Researcher: The target is a CARD domain-containing protein: IDARDKQVLRSLRLELGAELLVEGLIIQYLYQEEILTENHVEVIKSQVTNHRKTMMFLDILPTRGPKAFDTFLDSLQAFPWIKEKLEKKRKETVPEDPAGDEEAYDL

The starting binder is a nanobody: QVQLQESGGGLVQAGGSLRLSCAASGSISIIYTMGWYRQAPGKEREFVATILLSGTTHYADSVKGRFTISRDNAKNTVYLQMNSLKPEDTAVYYCAVIVELEDDPGVYYLYWGQGTQVTVSS

The two are predicted to dock like this:
Amino acid sequence: IDARDKQVLRSLRLELGAELLVEGLIIQYLYQEEILTENHVEVIKSQVTNHRKTMMFLDILPTRGPKAFDTFLDSLQAFPWIKEKLEKKRKETVPEDPAGDEEAYDL
Amino acid sequence: QVQLQESGGGLVQAGGSLRLSCAASGSISIIYTMGWYRQAPGKEREFVATILLSGTTHYADSVKGRFTISRDNAKNTVYLQMNSLKPEDTAVYYCAVIVELEDDPGVYYLYWGQGTQVTVSS
């Protein structure tokens, strides 16, 4: 996924770890949509706590291509408060070079 | 496997109050969330409020400050106190729960109630 979406996931990581449950509908939907492989699903399921399952999922998701973030949002029907927070944070985060903002690159 | 029984809907004048209740029963190991959604005629179902097992609450912006969610874990029951009701609150209100079932540990399921009508007259 792109740098903006990675930053969104990073900024909400603790909150996602506290409130999101990924086993069941979320990981099965992402498997169905070909974002997660069977091996990814098995690794997530093998974690011993819901927190560790969510952390493993959040480590894998950024590696899964350009559709991964939007597909994850689509999987959040049971967690609408989380979906809304992710969408709001995404809008507040400056996209990497979408409009040629020269100030973002001045070091 | 899970049954949700909703009550407390009805007709009320604008500015009035109602209290919704929903009791969950069945082969439940853990009720992680208990919450409320609503659907007005011709609109998609929208989130209203949820309360997690920890006691943490989340509300839709449209109801913050007017609605209060609470749960009684001993009775597996969630309540929605709706104050300062407006005509735009008119909808069918659905109870929803995220649960772990006794026969499928580690997996969480979403169950829905049948809905209760709330009508707010101007």

Where do they meet?

Modeller: Around the target's Glu19, Leu21, Glu23 and Asn50, and along its stretch from Ala78 to Trp81. Numbering is sequential along each chain, with no antibody scheme. All structures and effects on binding here are computed predictions, not measurements.

Researcher: The binder's Thr50, in CDR2, rests against the target's Trp81. Will the target be bound less tightly after T50D?

Modeller: Yes, far less tightly, by prediction. No reliable bound arrangement emerges, so there are no new contacts to describe. A charged carboxylate is probably costly to bury beside an indole ring.

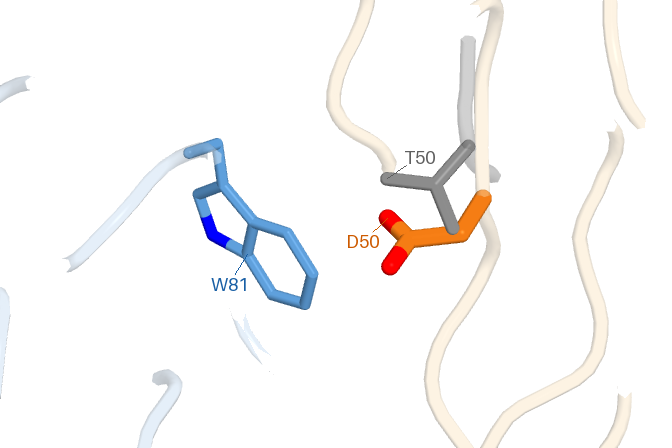
T50D beside the target's Trp81, with the old side chain in gray, the new one in orange and target residues in blue. These views use one predicted model apiece and draw its polar contacts as dashes; a bond that most other predictions lack is treated as absent in the text.

Researcher: Leu110, in CDR3, touches the target's Ala78. In which direction does L110F shift affinity?

Modeller: Upward; predicted affinity rises, and this variant becomes the baseline. Phe110 still meets Ala78, and hydrogen bonds appear from the binder's Tyr37 to the target's Gln77 backbone and from the binder's His58 to the target's Trp81. The broad ring may seat this side of the interface better.

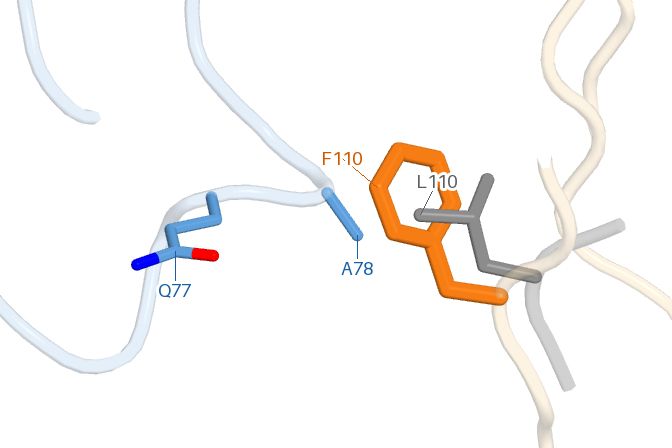
L110F with the target's Gln77 and Ala78.

Researcher: Thr33, in CDR1, contacts the target's Trp81, and Ile98, in CDR3, the target's Ala78 and Phe79. Is T33S+I98L a better binder than the baseline?

Modeller: Yes, it is predicted to be better, and both mutations carry forward. Ser33 has no steady target contact, Leu98 keeps both partners, and the binder's Phe47 leaves Trp81. Leucine's shape may suit the nonpolar patch, but neither mutation can be credited separately.

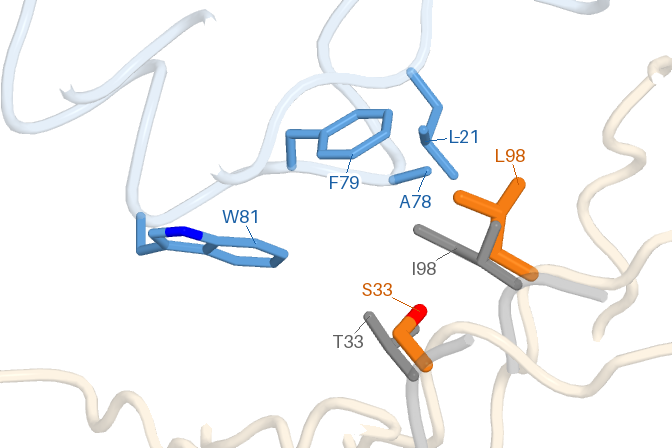
T33S+I98L with the target's Leu21, Ala78, Phe79 and Trp81.

Researcher: The binder's Thr50 lies against the target's Trp81, and its Phe110 now against the target's Gln77 and Ala78. In what direction, if any, would T50D+F110M move binding?

Modeller: Steeply downward in the prediction. Asp50 touches Trp81, and Met110 adds the target's Leu25, but the binder loses contacts with the target's Glu19 and Pro80. Aspartate is the likely culprit given its effect alone, though methionine may contribute.

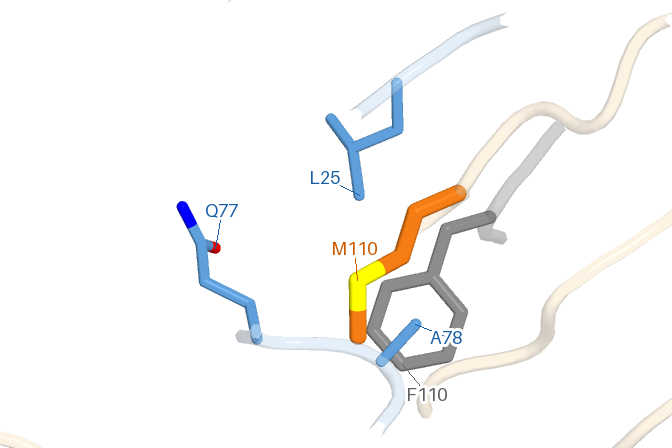
F110M with the target's Leu25, Gln77 and Ala78.

Researcher: In CDR3, Gly106 grazes the target's Glu23, Asn50 and Lys53. The binder's Tyr108 leans on the target's Leu21 and hydrogen-bonds to Asn50 and, backbone to backbone, to Glu23. Does G106S+Y108S bind more tightly than the baseline?

Modeller: No, it is expected to bind much less tightly. Ser106 hardly reaches the target. Ser108 bonds to the Glu23 backbone but gives up Leu21 and Asn50, and the binder's Tyr32 loses its hydrogen bond. Removing the ring plausibly leaves a gap, though the two effects are not separated.

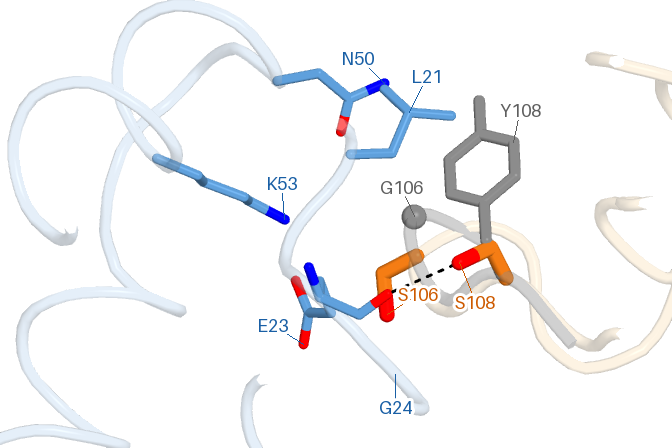
G106S+Y108S with the target's Leu21, Glu23, Asn50 and Lys53.

Researcher: Leu52, in CDR2, sits against the target's Glu19 and Trp81, while the binder's Gly106 only skims the surface. Does L52S+G106N compromise recognition?

Modeller: Yes, predicted recognition is severely compromised. Ser52 has no lasting contact, Asn106 stays peripheral, and the binder's Tyr32 and His58 lose their hydrogen bonds to Glu19. Serine is probably too small to span Glu19 and Trp81, although replacing glycine could also strain CDR3.

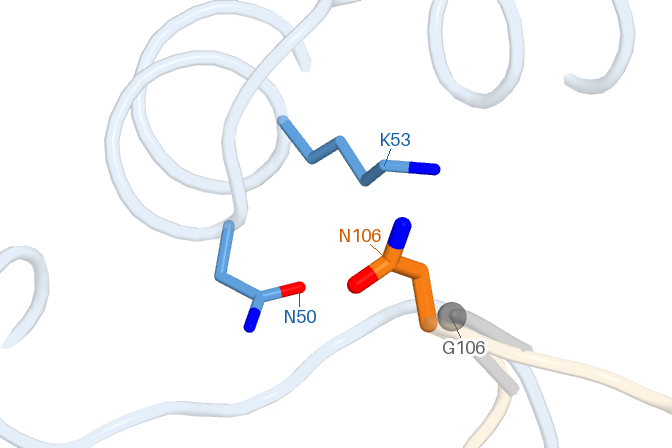
G106N with the target's Asn50 and Lys53.

Researcher: Tyr32, in CDR1, hydrogen-bonds to the target's Glu19 backbone and touches its Leu21. Val107, in CDR3, meets the target's Glu23. Will binding be less tight after Y32L+V107E?

Modeller: Yes, far less tight, as modelled. Leu32 keeps Leu21 but lacks the hydrogen bond. Glu107 forms a salt bridge with the target's Lys45 and bonds to its Gly24 backbone, yet lies near the negative Glu23. The missing bond, the repulsion or both may outweigh those gains.

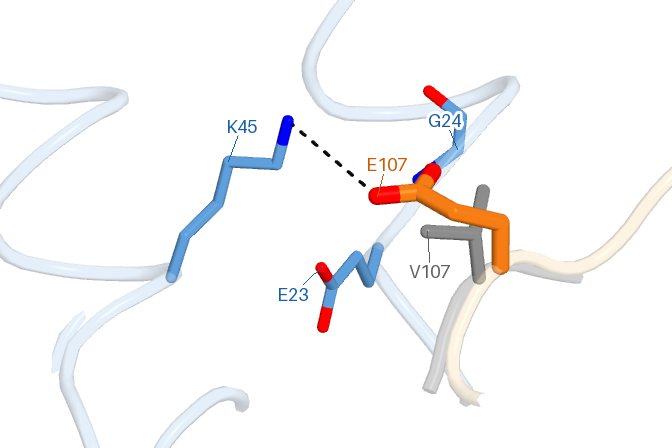
V107E with the target's Glu23, Gly24 and Lys45.

Researcher: Y32F removes only the hydroxyl from that same tyrosine, beside the target's Glu19 and Leu21. Which way does affinity shift?

Modeller: Downward; predicted affinity drops sharply. Phe32 still touches Leu21, and the only contact lost is the hydrogen bond to the Glu19 backbone. That suggests the hydroxyl is an important anchor for CDR1.

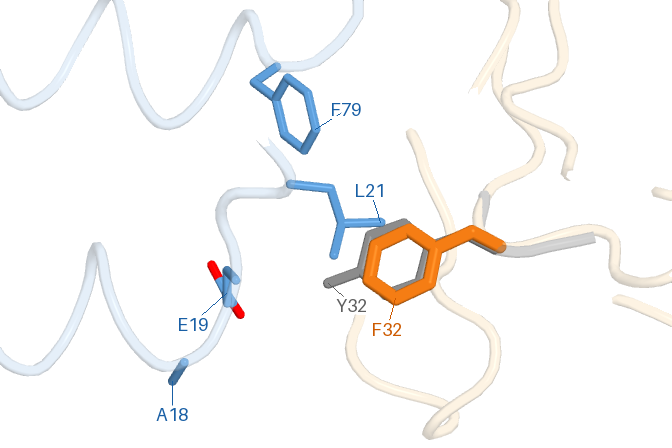
Y32F with the target's Ala18, Glu19, Leu21 and Phe79.

Researcher: The binder's Phe110 covers the target's Gln77 and Ala78. Is the F110Y version a better binder than the baseline?

Modeller: No, it is predicted to be poorer. Tyr110 retains Ala78 but loses Gln77. The added hydroxyl finds no hydrogen-bond partner on the target and may nudge the ring out of place.

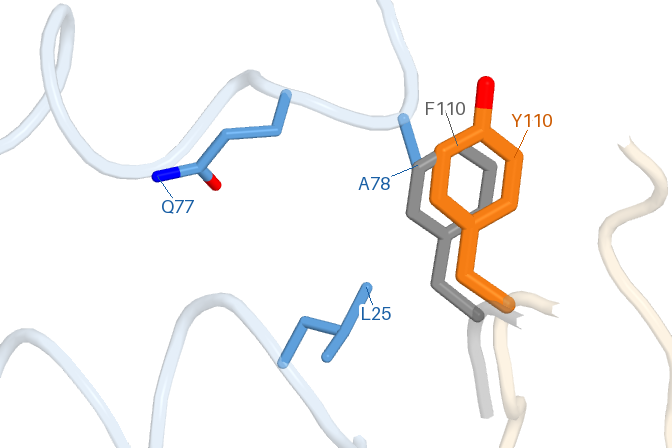
F110Y with the target's Leu25, Gln77 and Ala78.

Researcher: The binder's Leu52 touches the target's Glu19 and Trp81, and its Tyr108 engages the target's Leu21, Glu23 and Asn50. Where, if anywhere, would L52I+Y108R move binding?

Modeller: Far downward, by prediction. Ile52 keeps both partners. Arg108 bonds to Asn50 but loses Leu21 and the Glu23 backbone bond, and the binder's Tyr32 no longer bonds to Glu19. A flexible, charged chain may replace the ring poorly, though isoleucine cannot be cleared.

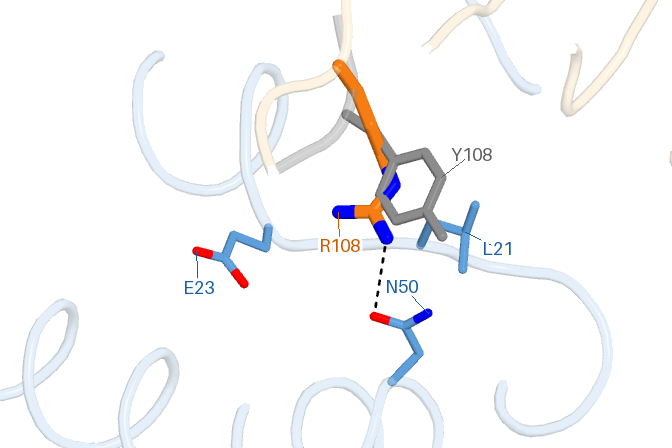
Y108R with the target's Leu21, Glu23 and Asn50.

Researcher: The binder's Leu98 rests on the target's Ala78 and Phe79, and its Tyr32 holds the target's Glu19 and Leu21. Does Y32F+L98Y bind more tightly than the baseline?

Modeller: No, computed binding is much weaker. Tyr98 adds contacts with the target's Leu21 and Leu25 and bonds to the Leu21 backbone. Phe32 gains Phe79 but lacks the Glu19 bond, and the binder's Tyr108 loses its bond to the target's Asn50. Y32F is very damaging alone, and the extra contacts apparently cannot compensate.

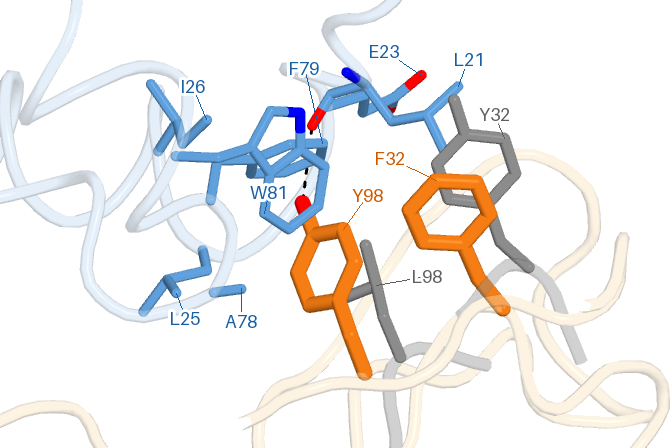
Y32F+L98Y with the target's Leu21, Leu25, Ala78 and Phe79.

Researcher: Does L52R, replacing the binder's leucine against the target's Glu19 and Trp81, compromise recognition?

Modeller: Yes, predicted recognition suffers. Arg52 keeps Trp81 and forms a salt bridge with Glu19, but the binder's Tyr32 and His58 both lose their hydrogen bonds to that glutamate. Despite new contacts elsewhere, the charge pair seems to displace a better arrangement.

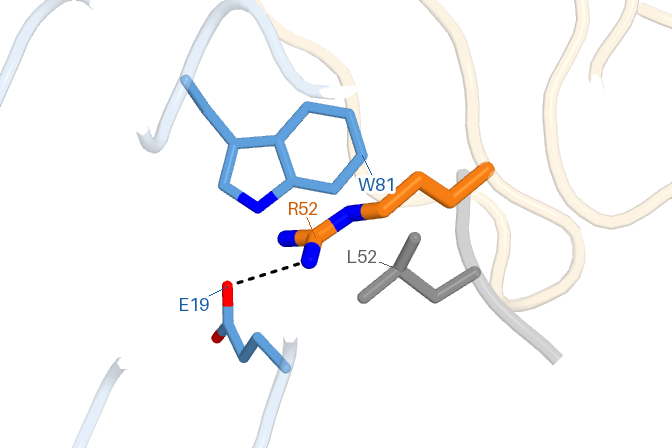
L52R with the target's Glu19 and Trp81.

Researcher: Back to the binder's Phe110, on the target's Gln77 and Ala78. Will the target be held less tightly after F110I?

Modeller: Yes, far less tightly in the prediction. Ile110 reaches only Ala78. A shorter side chain that branches close to the backbone probably cannot cover the surface as the ring does.

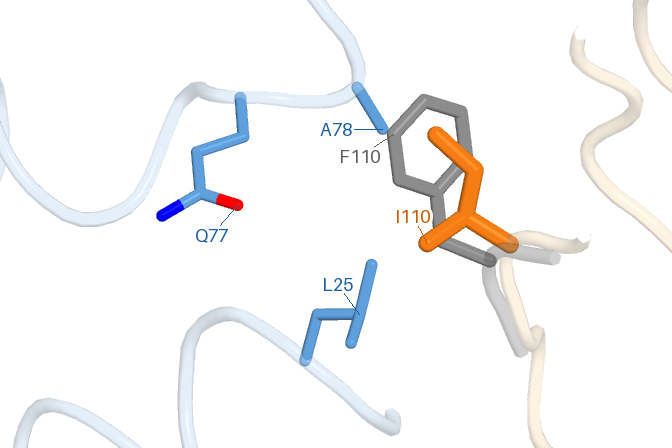
F110I with the target's Leu25, Gln77 and Ala78.

Researcher: Y32R replaces the binder's tyrosine that bonds to the target's Glu19 backbone and touches its Leu21. In which direction does affinity shift?

Modeller: Downward; affinity is expected to drop. Arg32 keeps Leu21 without the hydrogen bond, and the binder's Leu52 and His58 lose interactions with Glu19. A looser hold on Glu19 is again the likely cause, but the contacts don't explain why arginine costs less than phenylalanine.

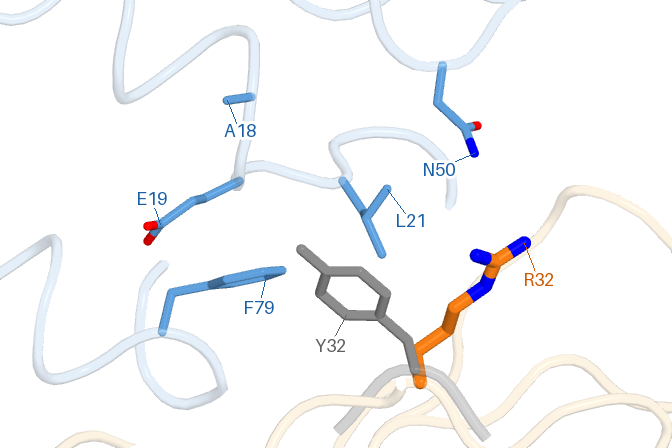
Y32R with the target's Ala18, Glu19, Leu21, Asn50 and Phe79.

Researcher: F110L restores the binder's original leucine where phenylalanine meets the target's Gln77 and Ala78. Is that a better binder than the baseline?

Modeller: No, it is modelled as poorer. Leu110 touches both residues, so the partners alone don't explain the loss. A flat ring may fit them more closely, consistent with the earlier gain from L110F.

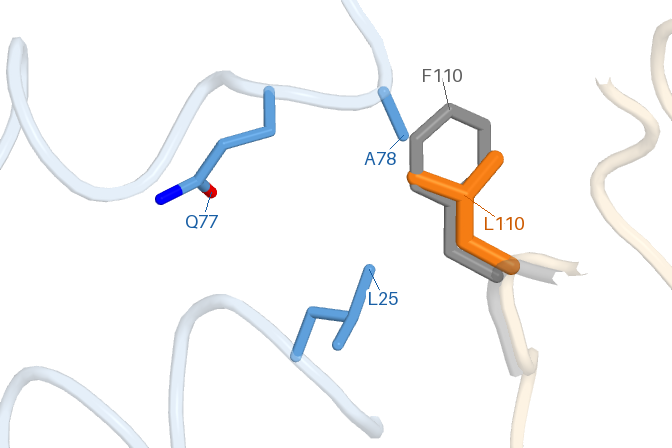
F110L with the target's Leu25, Gln77 and Ala78.

Researcher: The binder's Tyr108 lies on the target's Leu21 and bonds to the target's Asn50 and Glu23 backbone. In what direction, if any, would Y108W move binding?

Modeller: Upward, by prediction, making this the new baseline. Trp108 preserves all three interactions and also presses against Asn50. The larger indole probably covers more surface while still offering a hydrogen-bond donor.

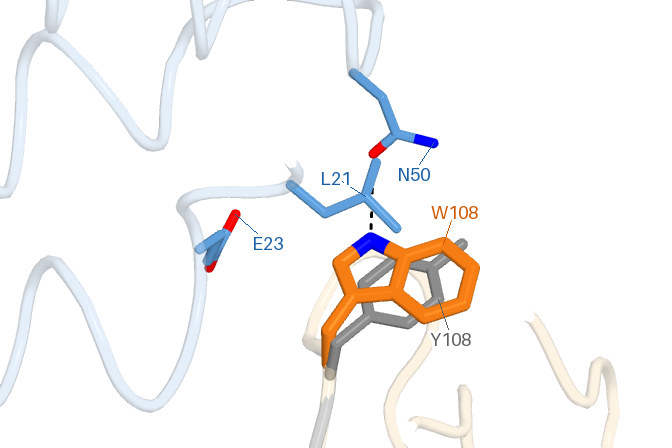
Y108W with the target's Leu21, Glu23 and Asn50.

Researcher: The binder's Val107 touches the target's Glu23. Does V107R bind more tightly than the baseline?

Modeller: No, it is predicted to bind about as tightly, so valine stays. Arg107 contacts the target's Glu23 and Gly24 but forms no salt bridge. Its charge may remain mostly in water, contributing little.

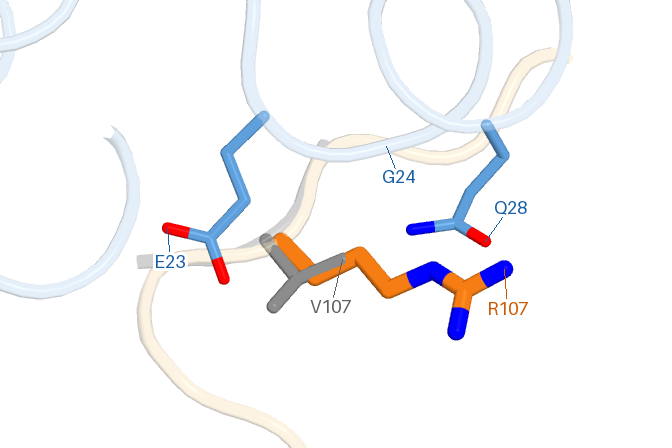
V107R with the target's Glu23, Gly24 and Gln28.

Researcher: Which design is best overall?

Modeller: The one carrying T33S+I98L+Y108W+L110F, which has a confidently modelled interface and is predicted to bind far better than the start: QVQLQESGGGLVQAGGSLRLSCAASGSISIIYSMGWYRQAPGKEREFVATILLSGTTHYADSVKGRFTISRDNAKNTVYLQMNSLKPEDTAVYYCAVLVELEDDPGVWYFYWGQGTQVTVSS

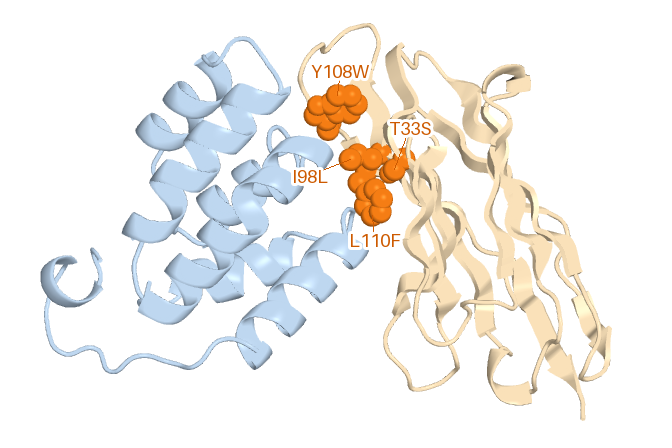
The final complex, with the target in pale blue, the binder in pale orange and side chains that differ from the start as orange spheres.

Researcher: What does this target want from a binder?

Modeller: The predictions favor three particular aromatic side chains on the binder. Position 32 prefers tyrosine, which bonds to the target's Glu19 backbone while touching its Leu21. Position 108 prefers a large ring that can hydrogen-bond, with tryptophan best against the target's Leu21 and Asn50. Position 110 prefers phenylalanine over leucine, isoleucine or tyrosine against the target's Gln77 and Ala78.

Around these, they favor uncharged packing: the binder's Thr50 and Leu52 on the target's Trp81, and its Leu98, adopted together with Ser33, on the target's Ala78 and Phe79. The binder's Tyr37, Phe47 and His58 complete that face, though no variant probes them.

They argue against aspartate at binder position 50, arginine at 52, and replacing Tyr32. Variants that remove the ring at 108 or replace Gly106 also fare badly, though always alongside another mutation. New salt bridges bring no predicted gain in the variants that form them, where existing hydrogen bonds to the target's Glu19 are lost.